The target was the endoribonuclease YbeY from Desulforamulus reducens: MAVLVNNLQEEISVEENLLKLVESVVKVSLESEGYSPDAEVGLIFVDDNYIRSLNAEYRGIDKATDVLSFALNEGEEMPEEEEAEDLLGDIVISLPTAQRQAAEYGHSFNREVAYLTAHGSLHLLGYDHMTEEDRQVMRQKEEGILERLGINR

The starting design was a 76-residue minibinder: MRLTAREAFELAREAARVDNLPDFDDEEAILERARRNPDRPTVLARREEPDATTYLVAVPYGPGRFRFYELRIYAR

This is the structural model for those sequences.
């Protein structure tokens, strides 16, 4: 299995259907962009304090956020003879923040976590949102991923 | 040698703690830093953006030869 899910928080119950959902989101995200579904992705559920500490430690910003994505990208072309599995990176989601955002946006908790997972997956694949055009591309792809999985408001 | 995600995260964690890293535009400082560490993966530079932080990592694979990786940490 290319998706490794680790739950490091106890505030929000993590049901089996959520785990299956996020695994499907990662796989669809990878497949829609032409990547092997066997590429390695880590998905980590945390609380606000944990993600705040990560944000401070790695970015110097002492604030919680909904998601942190750790994307590892090569700066050079690599030969096809590489034997190691491609390592895309990790997606860290604060489930308490996702729950609050789901309520604020008027959709289910599972829908919010799926959205953040798709968002993080696209970052691992090299998409960003530094310009308005880039933001529109990412949003469109996120919506397409969720629609393919039948995840609507 | 391919860099693993775990190795990349540890390198970035250490770099964030101890070094004043050059910006991506300071090519001479970046090259000097790479040359000082010819035998091991090393974080060479850091770039701050409003919603992302990027680390440049060099992995040596021969005399004077390096593979370069970007570790990007996105918030949101």
């Amino acid at each position: 299995m290319a998706v490794l899910v680790n739950n490091l928080q106890e505030e929000i119950s993590v049901e089996e259907n959520l785990l299956k959902l996020v695994e499907s989101v990662v796989k669809v995200s990878l497949e829609s962009e032409g990547y092997s579904p066997d590429a390695e992705v880590g998905l980590i559920f945390v609380d606000d304090n944990y993600i705040r500490s990560l944000n401070a430690e790695y970015r110097g910003i002492d604030k919680a956020t909904d998601v942190l994505s750790f994307a590892l990208n090569e700066g050079e072309e690599m030969p096809e003879e590489e034997e190691a599995e491609d390592l895309l990176g990790d997606i860290v989601i604060s489930l308490p923040t996702a729950q609050r955002q789901a309520a604020e946006y008027g959709h289910s908790f599972n829908r919010e976590v799926a959205y953040l997972t798709a968002h993080g997956s696209l970052h691992l694949l090299g998409y960003d949102h530094m310009t308005e055009e880039d933001r529109q591309v990412m949003r469109q792809k996120e919506e397409g991923i969720l629609e393919r999985l039948g995840i609507n408001r | 040698m391919r860099l693993t995600a775990r190795e990349a995260f540890e390198l970035a964690r250490e770099a964030a703690r101890v070094d004043n890293l050059p910006d991506f535009d300071d090519e001479e400082a970046i090259l000097e830093r790479a040359r000082r560490n010819p035998d091991r993966p090393t974080v060479l530079a850091r770039r701050e953006e409003p919603d992302a932080t990027t680390y440049l990592v060099a992995v040596p694979y021969g005399p004077g030869r390096f593979r370069f990786y970007e570790l990007r940490i996105y918030a949101r």

The site centred on a target strand running from Val67 to Glu74, flanked by a helix bearing Glu57, Tyr58 and Arg59 and by a patch around His119, His123 and Asp128. The binder's third strand paired with that target strand through backbone hydrogen bonds, while its first helix lay against target Tyr58, Phe70 and Leu72. All structures and binding effects described here came from computation, not measurement. Every replacement was made in the binder.

## Step 1: positions 9, 65 and 72

The predicted verdict on Phe9Met+Arg65Glu+Arg72Lys was strongly stabilizing for binding. In the binder's first helix, flexible Met9 touched target Tyr58 and Phe70, where phenylalanine had touched Phe70 and Asp90. Lys72 kept the strand pairing and added a salt bridge to target Asp128, while position 65 made no lasting contact. Either new interaction could have helped, and this became the best design so far.

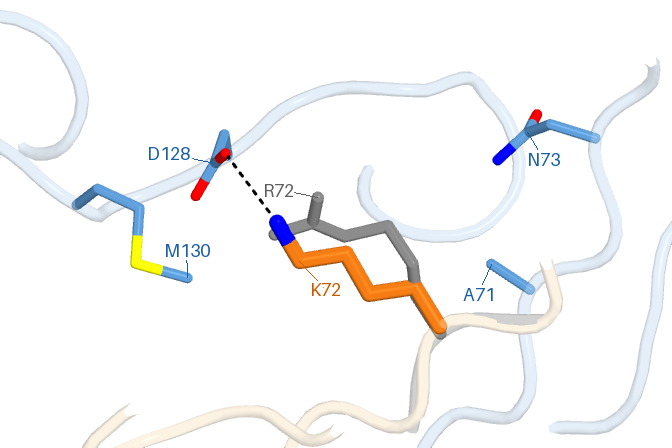
Arg72Lys near target Ala71 and Asp128, with the old side chain gray, the new one orange and target residues blue. Throughout, dashed lines are the polar contacts of just the one model drawn; a bond that most other predictions lack is treated as absent in the text.

## Step 2: positions 50 and 55

For binding to the target, Pro50Trp+Tyr55Met was predicted to be highly detrimental. Trp50 reached target Met130, but the loop lost its backbone hydrogen bond to target Arg59, and neighbouring Thr53 also let go of that arginine. Methionine lacked the hydroxyl with which Tyr55 could bond to the backbone of target Tyr58. New greasy contacts apparently could not repay these polar losses, and the variant was dropped.

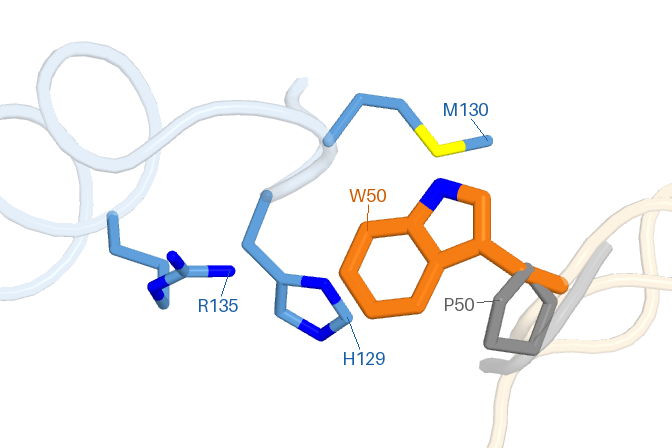
Pro50Trp near target His129 and Met130.

## Step 3: positions 67 and 69

Arg67Leu+Tyr69Leu was computed to be roughly affinity-neutral. Both third-strand leucines kept their predecessors' partners: target Met78 for position 67, and target Leu72 and Glu74 for position 69. Nonpolar bulk seemed sufficient here, but the replacements were not kept.

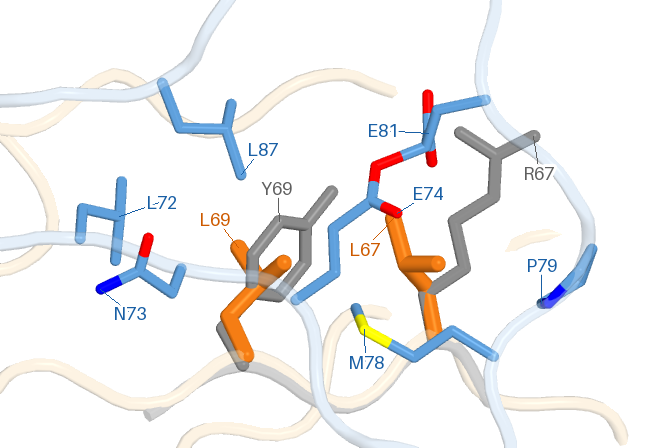
Tyr69Leu and Arg67Leu near target Leu72, Glu74 and Met78.

## Step 4: positions 9 and 76

The Met9Phe+Arg76Lys variant showed reduced predicted binding. Restoring phenylalanine gave up the contact with target Tyr58. At the binder's C-terminus, Arg76 had formed a salt bridge with target Asp66 and paired with target Val67, whereas Lys76 made only backbone hydrogen bonds to target His119 and His123. Either loss might have mattered, and the step was discarded.

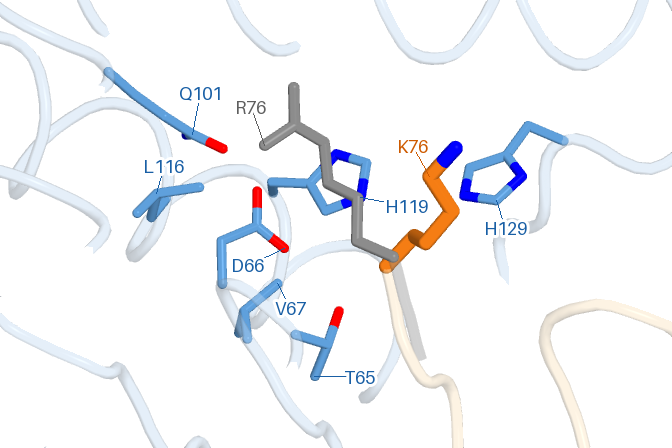
Arg76Lys near target Asp66, Val67 and His119.

## Step 5: positions 49 and 50

The modelled verdict on Glu49Lys+Pro50Glu was about neutral for binding. Position 49 touched target Met130 with either charge, while Glu50 only grazed target Arg59. Losing the Pro50 backbone bond was therefore tolerable here, suggesting that it did not alone explain step 2. The best design so far stood.

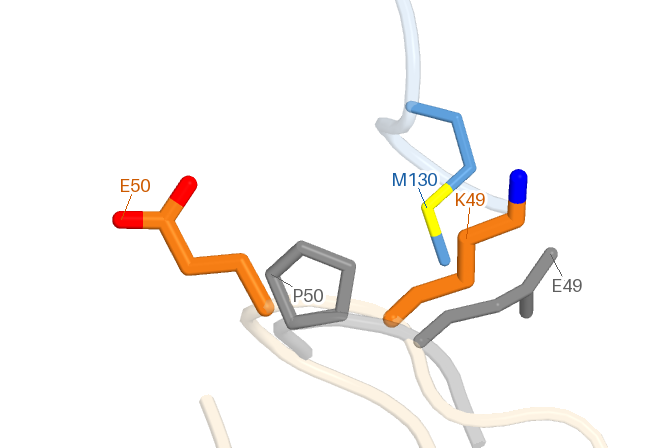
Glu49Lys and Pro50Glu near target Met130.

## Step 6: positions 12, 51, 53 and 74

Ala12Phe+Asp51Ile+Thr53Val+Tyr74Ser was expected to be very detrimental to binding. Phe12 gained target Phe70 and Ile51 gained target Met130, but Val53 had no hydroxyl to bond with target Arg59. Ser74 preserved the strand pairing while losing the tyrosine's side-chain contacts with target Ser69 and Asp128. Binder Met9 and Tyr55 also lost their hold on target Tyr58. No single cause could be isolated, and nothing was retained.

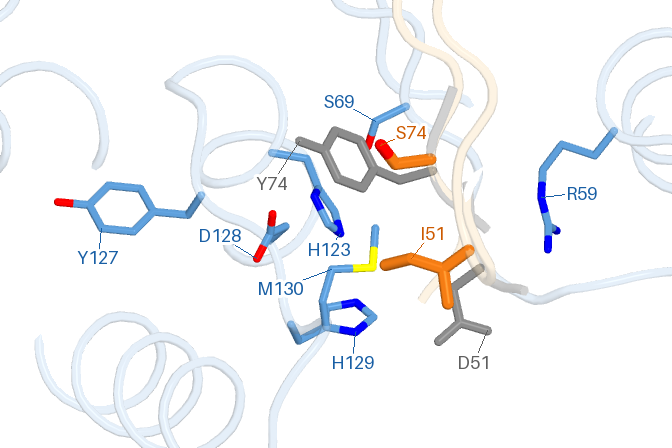
Tyr74Ser and Asp51Ile near target Arg59, Ser69, His123 and His129.

## Step 7: positions 3, 13, 67 and 71

Leu3Ala+Arg13Lys+Arg67Tyr+Leu71Arg was predicted to be sharply affinity-reducing. Lys13 lost arginine's salt bridge to target Glu57. Arg71 gained one with target Asp90, but left target Leu72 and put a charge against target Phe70, plausibly a poor trade on a hydrophobic surface. Tyr67 added target Pro79, and Ala3 lost only a glancing contact. The set was rejected.

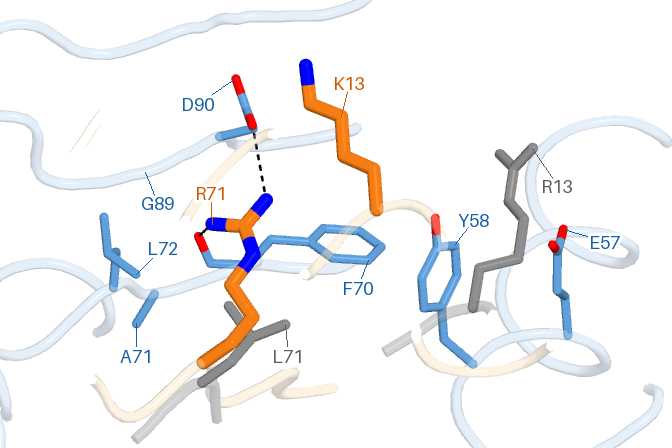
Leu71Arg and Arg13Lys near target Glu57, Tyr58, Phe70 and Asp90.

## Step 8: positions 69 and 73

The Tyr69Ala+Ile73Tyr variant showed greatly reduced binding in the model. Unlike the leucine of step 3, Ala69 no longer reached target Leu72. Tyr73 touched the same target residues as isoleucine, Tyr58, Arg59 and Phe70, though its larger ring may have crowded them. Neither replacement went forward.

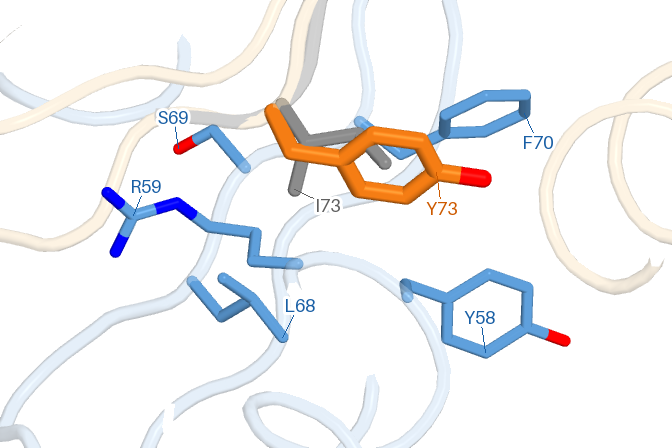
Ile73Tyr near target Tyr58, Arg59 and Phe70.

## Step 9: positions 9, 70 and 74

For Met9Leu+Glu70Asn+Tyr74Gln, the computed verdict was strongly destabilizing for binding. Leu9 kept methionine's partners, and Asn70 still paired with target Asn73. Gln74 hydrogen-bonded to target His123 but lost tyrosine's side-chain contacts with target Ser69 and Asp128. Together with step 6, this suggested a need for the broad ring, although neither step tested it alone. The variant was set aside.

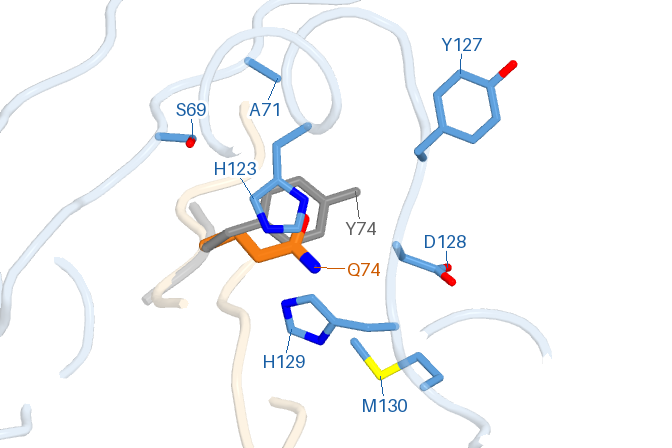
Tyr74Gln near target Ser69, His123 and Asp128.

## Step 10: positions 14, 42 and 73

For binding, Glu14Ser+Thr42Val+Ile73Val was modelled as detrimental. Positions 14 and 42 had no lasting target contact before or after. Val73 kept isoleucine's partners but, being a carbon smaller, may have filled the space less well. Binder Thr53 also lost its hydrogen bond to target Arg59. The best design so far was unchanged.

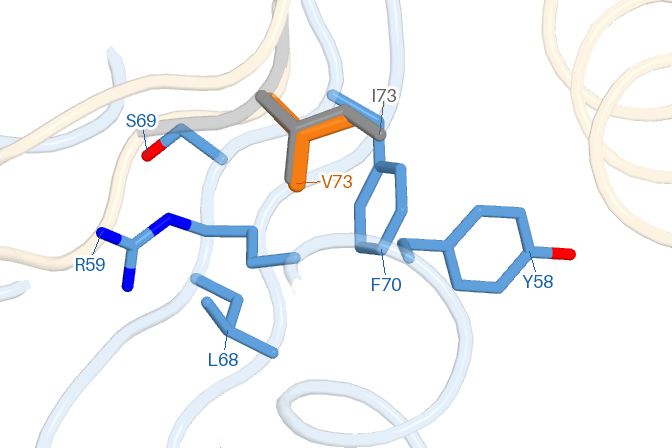
Ile73Val near target Tyr58, Arg59 and Phe70.

## Step 11: positions 3 and 13

Leu3Asn+Arg13His was computed to be heavily affinity-reducing. Asn3 lost leucine's light touch on target Leu72. His13 made hydrogen bonds to target Tyr58 and Asp90, but neither lay against Glu57 and Tyr58 as arginine had nor kept its salt bridge. That lost coverage may have been costly, and the pair was abandoned.

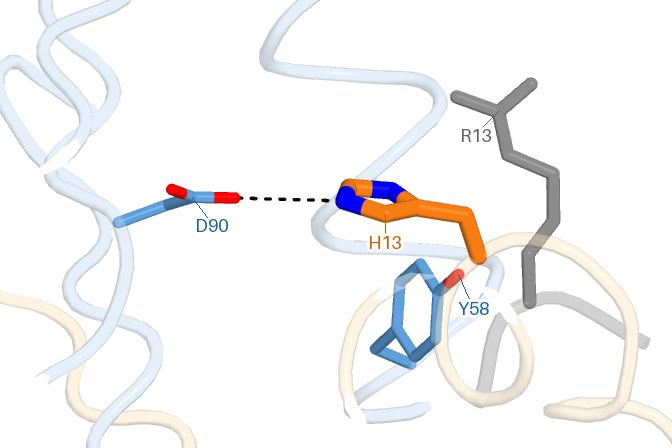
Arg13His near target Tyr58 and Asp90, with the old binder laid onto the new pose.

## Step 12: positions 5 and 72

The Ala5Pro+Lys72Arg variant showed improved predicted binding. In the first helix, Pro5 kept alanine's contact with target Leu72 and exchanged target Leu87 for Gly89. Arg72 retained both the strand pairing and the salt bridge to target Asp128, so that bridge did not require lysine. Binder Arg76 gained a hydrogen bond to target Tyr115. These modest shifts did not clearly explain the gain, but this became the best design so far.

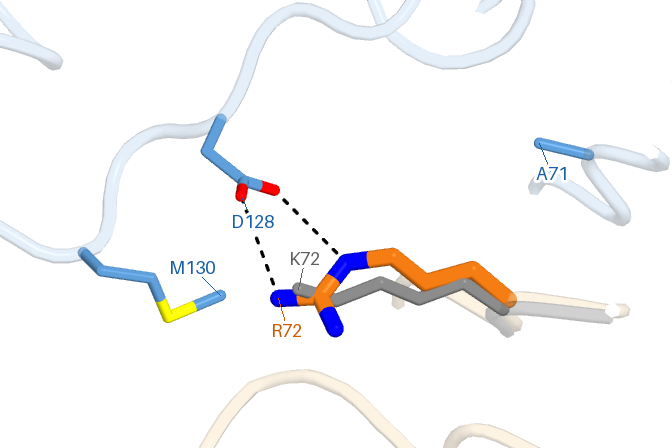
Lys72Arg near target Ala71 and Asp128.

## Step 13: positions 5, 71 and 75

The predicted verdict on Pro5Ser+Leu71Ile+Ala75Val was severely destabilizing for binding. Small, polar Ser5 merely brushed the target, and Ile71, branched closer to the backbone, lost leucine's contact with target Phe70. Val75 pressed against target Arg59, Thr65 and Leu68, which alanine had only skimmed. Looser hydrophobic packing or crowding could have been responsible, and the step was discarded.

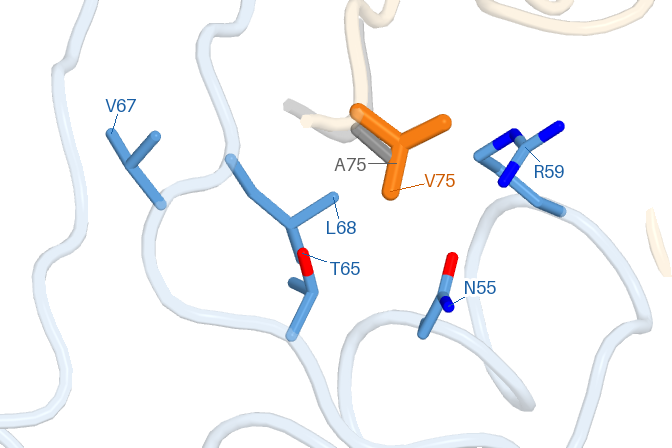
Ala75Val near target Arg59, Thr65 and Leu68.

## Step 14: positions 5, 13, 31 and 68

For binding to the target, Pro5Leu+Arg13Leu+Leu31Glu+Phe68Arg was predicted to be beneficial. Leu5 left target Leu72 and lay across target Phe70, Gly89 and Asp90. Leu13 still covered target Glu57 and Tyr58 without a salt bridge, suggesting that coverage mattered more than charge in steps 7 and 11. Arg68 kept its backbone pairing with target Gly75, and position 31 remained out of contact. Binder Arg67 gained a salt bridge to target Glu74. All four replacements entered the best design so far, with the credit unassigned.

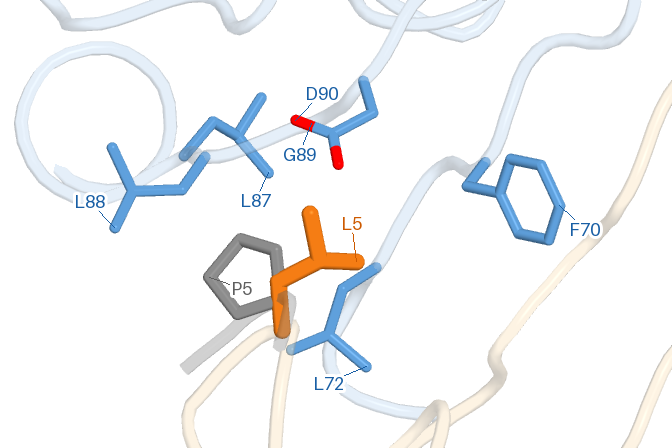
Pro5Leu near target Phe70, Gly89 and Asp90.

## Step 15: positions 13, 51 and 55

Leu13Gly+Asp51Glu+Tyr55Asn was expected to be strongly affinity-reducing. The variant could not be placed reliably on the target, so its contacts were unknown. Glycine removed the side chain that had covered target Glu57 and Tyr58, and may have weakened the helix. Asn55 was probably too short for tyrosine's bond to target Tyr58, while Glu51 lengthened a side chain that had touched target His129. None was kept.

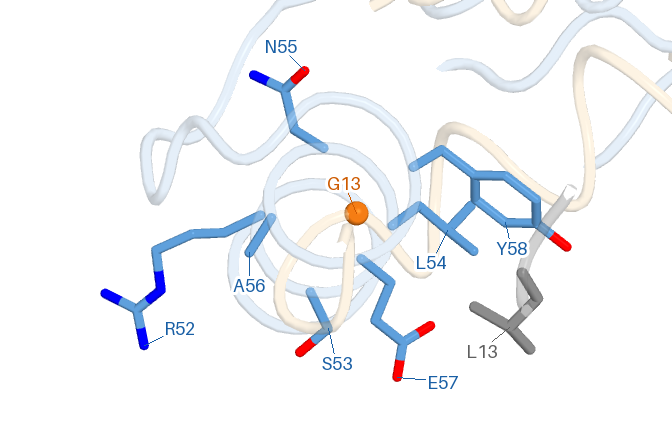
Leu13Gly near target Glu57 and Tyr58, with the variant laid onto the earlier design's pose.

## Step 16: positions 52 and 76

The Ala52Tyr+Arg76Thr variant showed reduced modelled binding. Tyr52 settled against target Met130, which alanine had scarcely reached. Thr76 kept backbone bonds to target Val67 and His119 but lost those to His123 and His129, perhaps because the terminus shifted. This pair was also dropped.

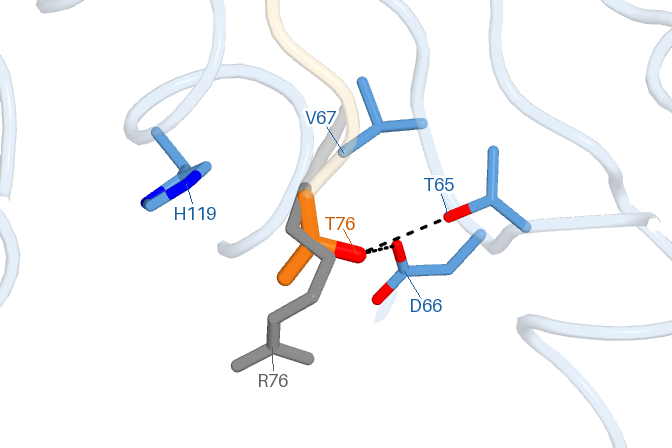
Arg76Thr near target Val67 and His119.

## The final design

The best design overall came from step 14: MRLTLREAMELALEAARVDNLPDFDDEEAIEERARRNPDRPTVLARREEPDATTYLVAVPYGPGEFRRYELRIYAR

It carried Ala5Leu+Phe9Met+Arg13Leu+Leu31Glu+Arg65Glu+Phe68Arg, with position 72 back at arginine. Its interface was confidently modelled, and its predicted binding was far better than the starting design's.

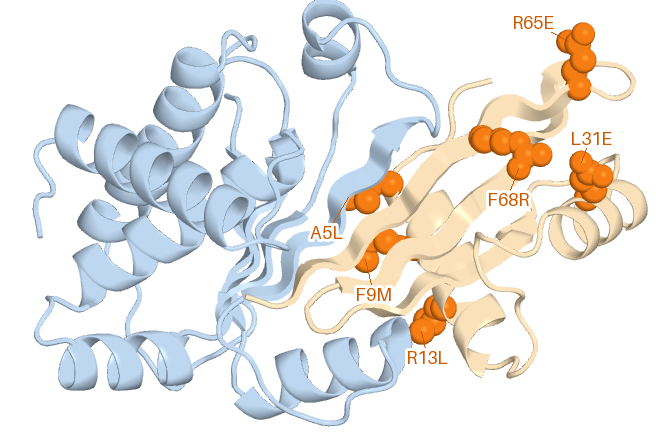
The final complex, with the target pale blue, the binder pale orange and side chains differing from the start as orange spheres.

## What the target wanted

The predictions favored a binder strand, positions 68 to 76, paired along target Val67 to Gly75, with hydrophobic side chains around target Tyr58, Phe70 and Leu72. In the binder, that meant Leu5, Met9 and Leu13 on the helix, and Leu71, Ile73 and tyrosine or leucine at 69 on the strand. They also favored Tyr74 against target His123, a positive charge at 72 for target Asp128, Arg76 at the terminus, and the hydroxyls of Thr53 and Tyr55 facing target Arg59 and Tyr58.

Variants predicted to bind worse included those with small residues at binder positions 13, 69 or 74, a charge at 71, a resized side chain at 73, or no hydroxyl at 53 or 55. Added bulk toward target Met130 brought no evident benefit. Because replacements always came in groups, these preferences remained inferences about each position.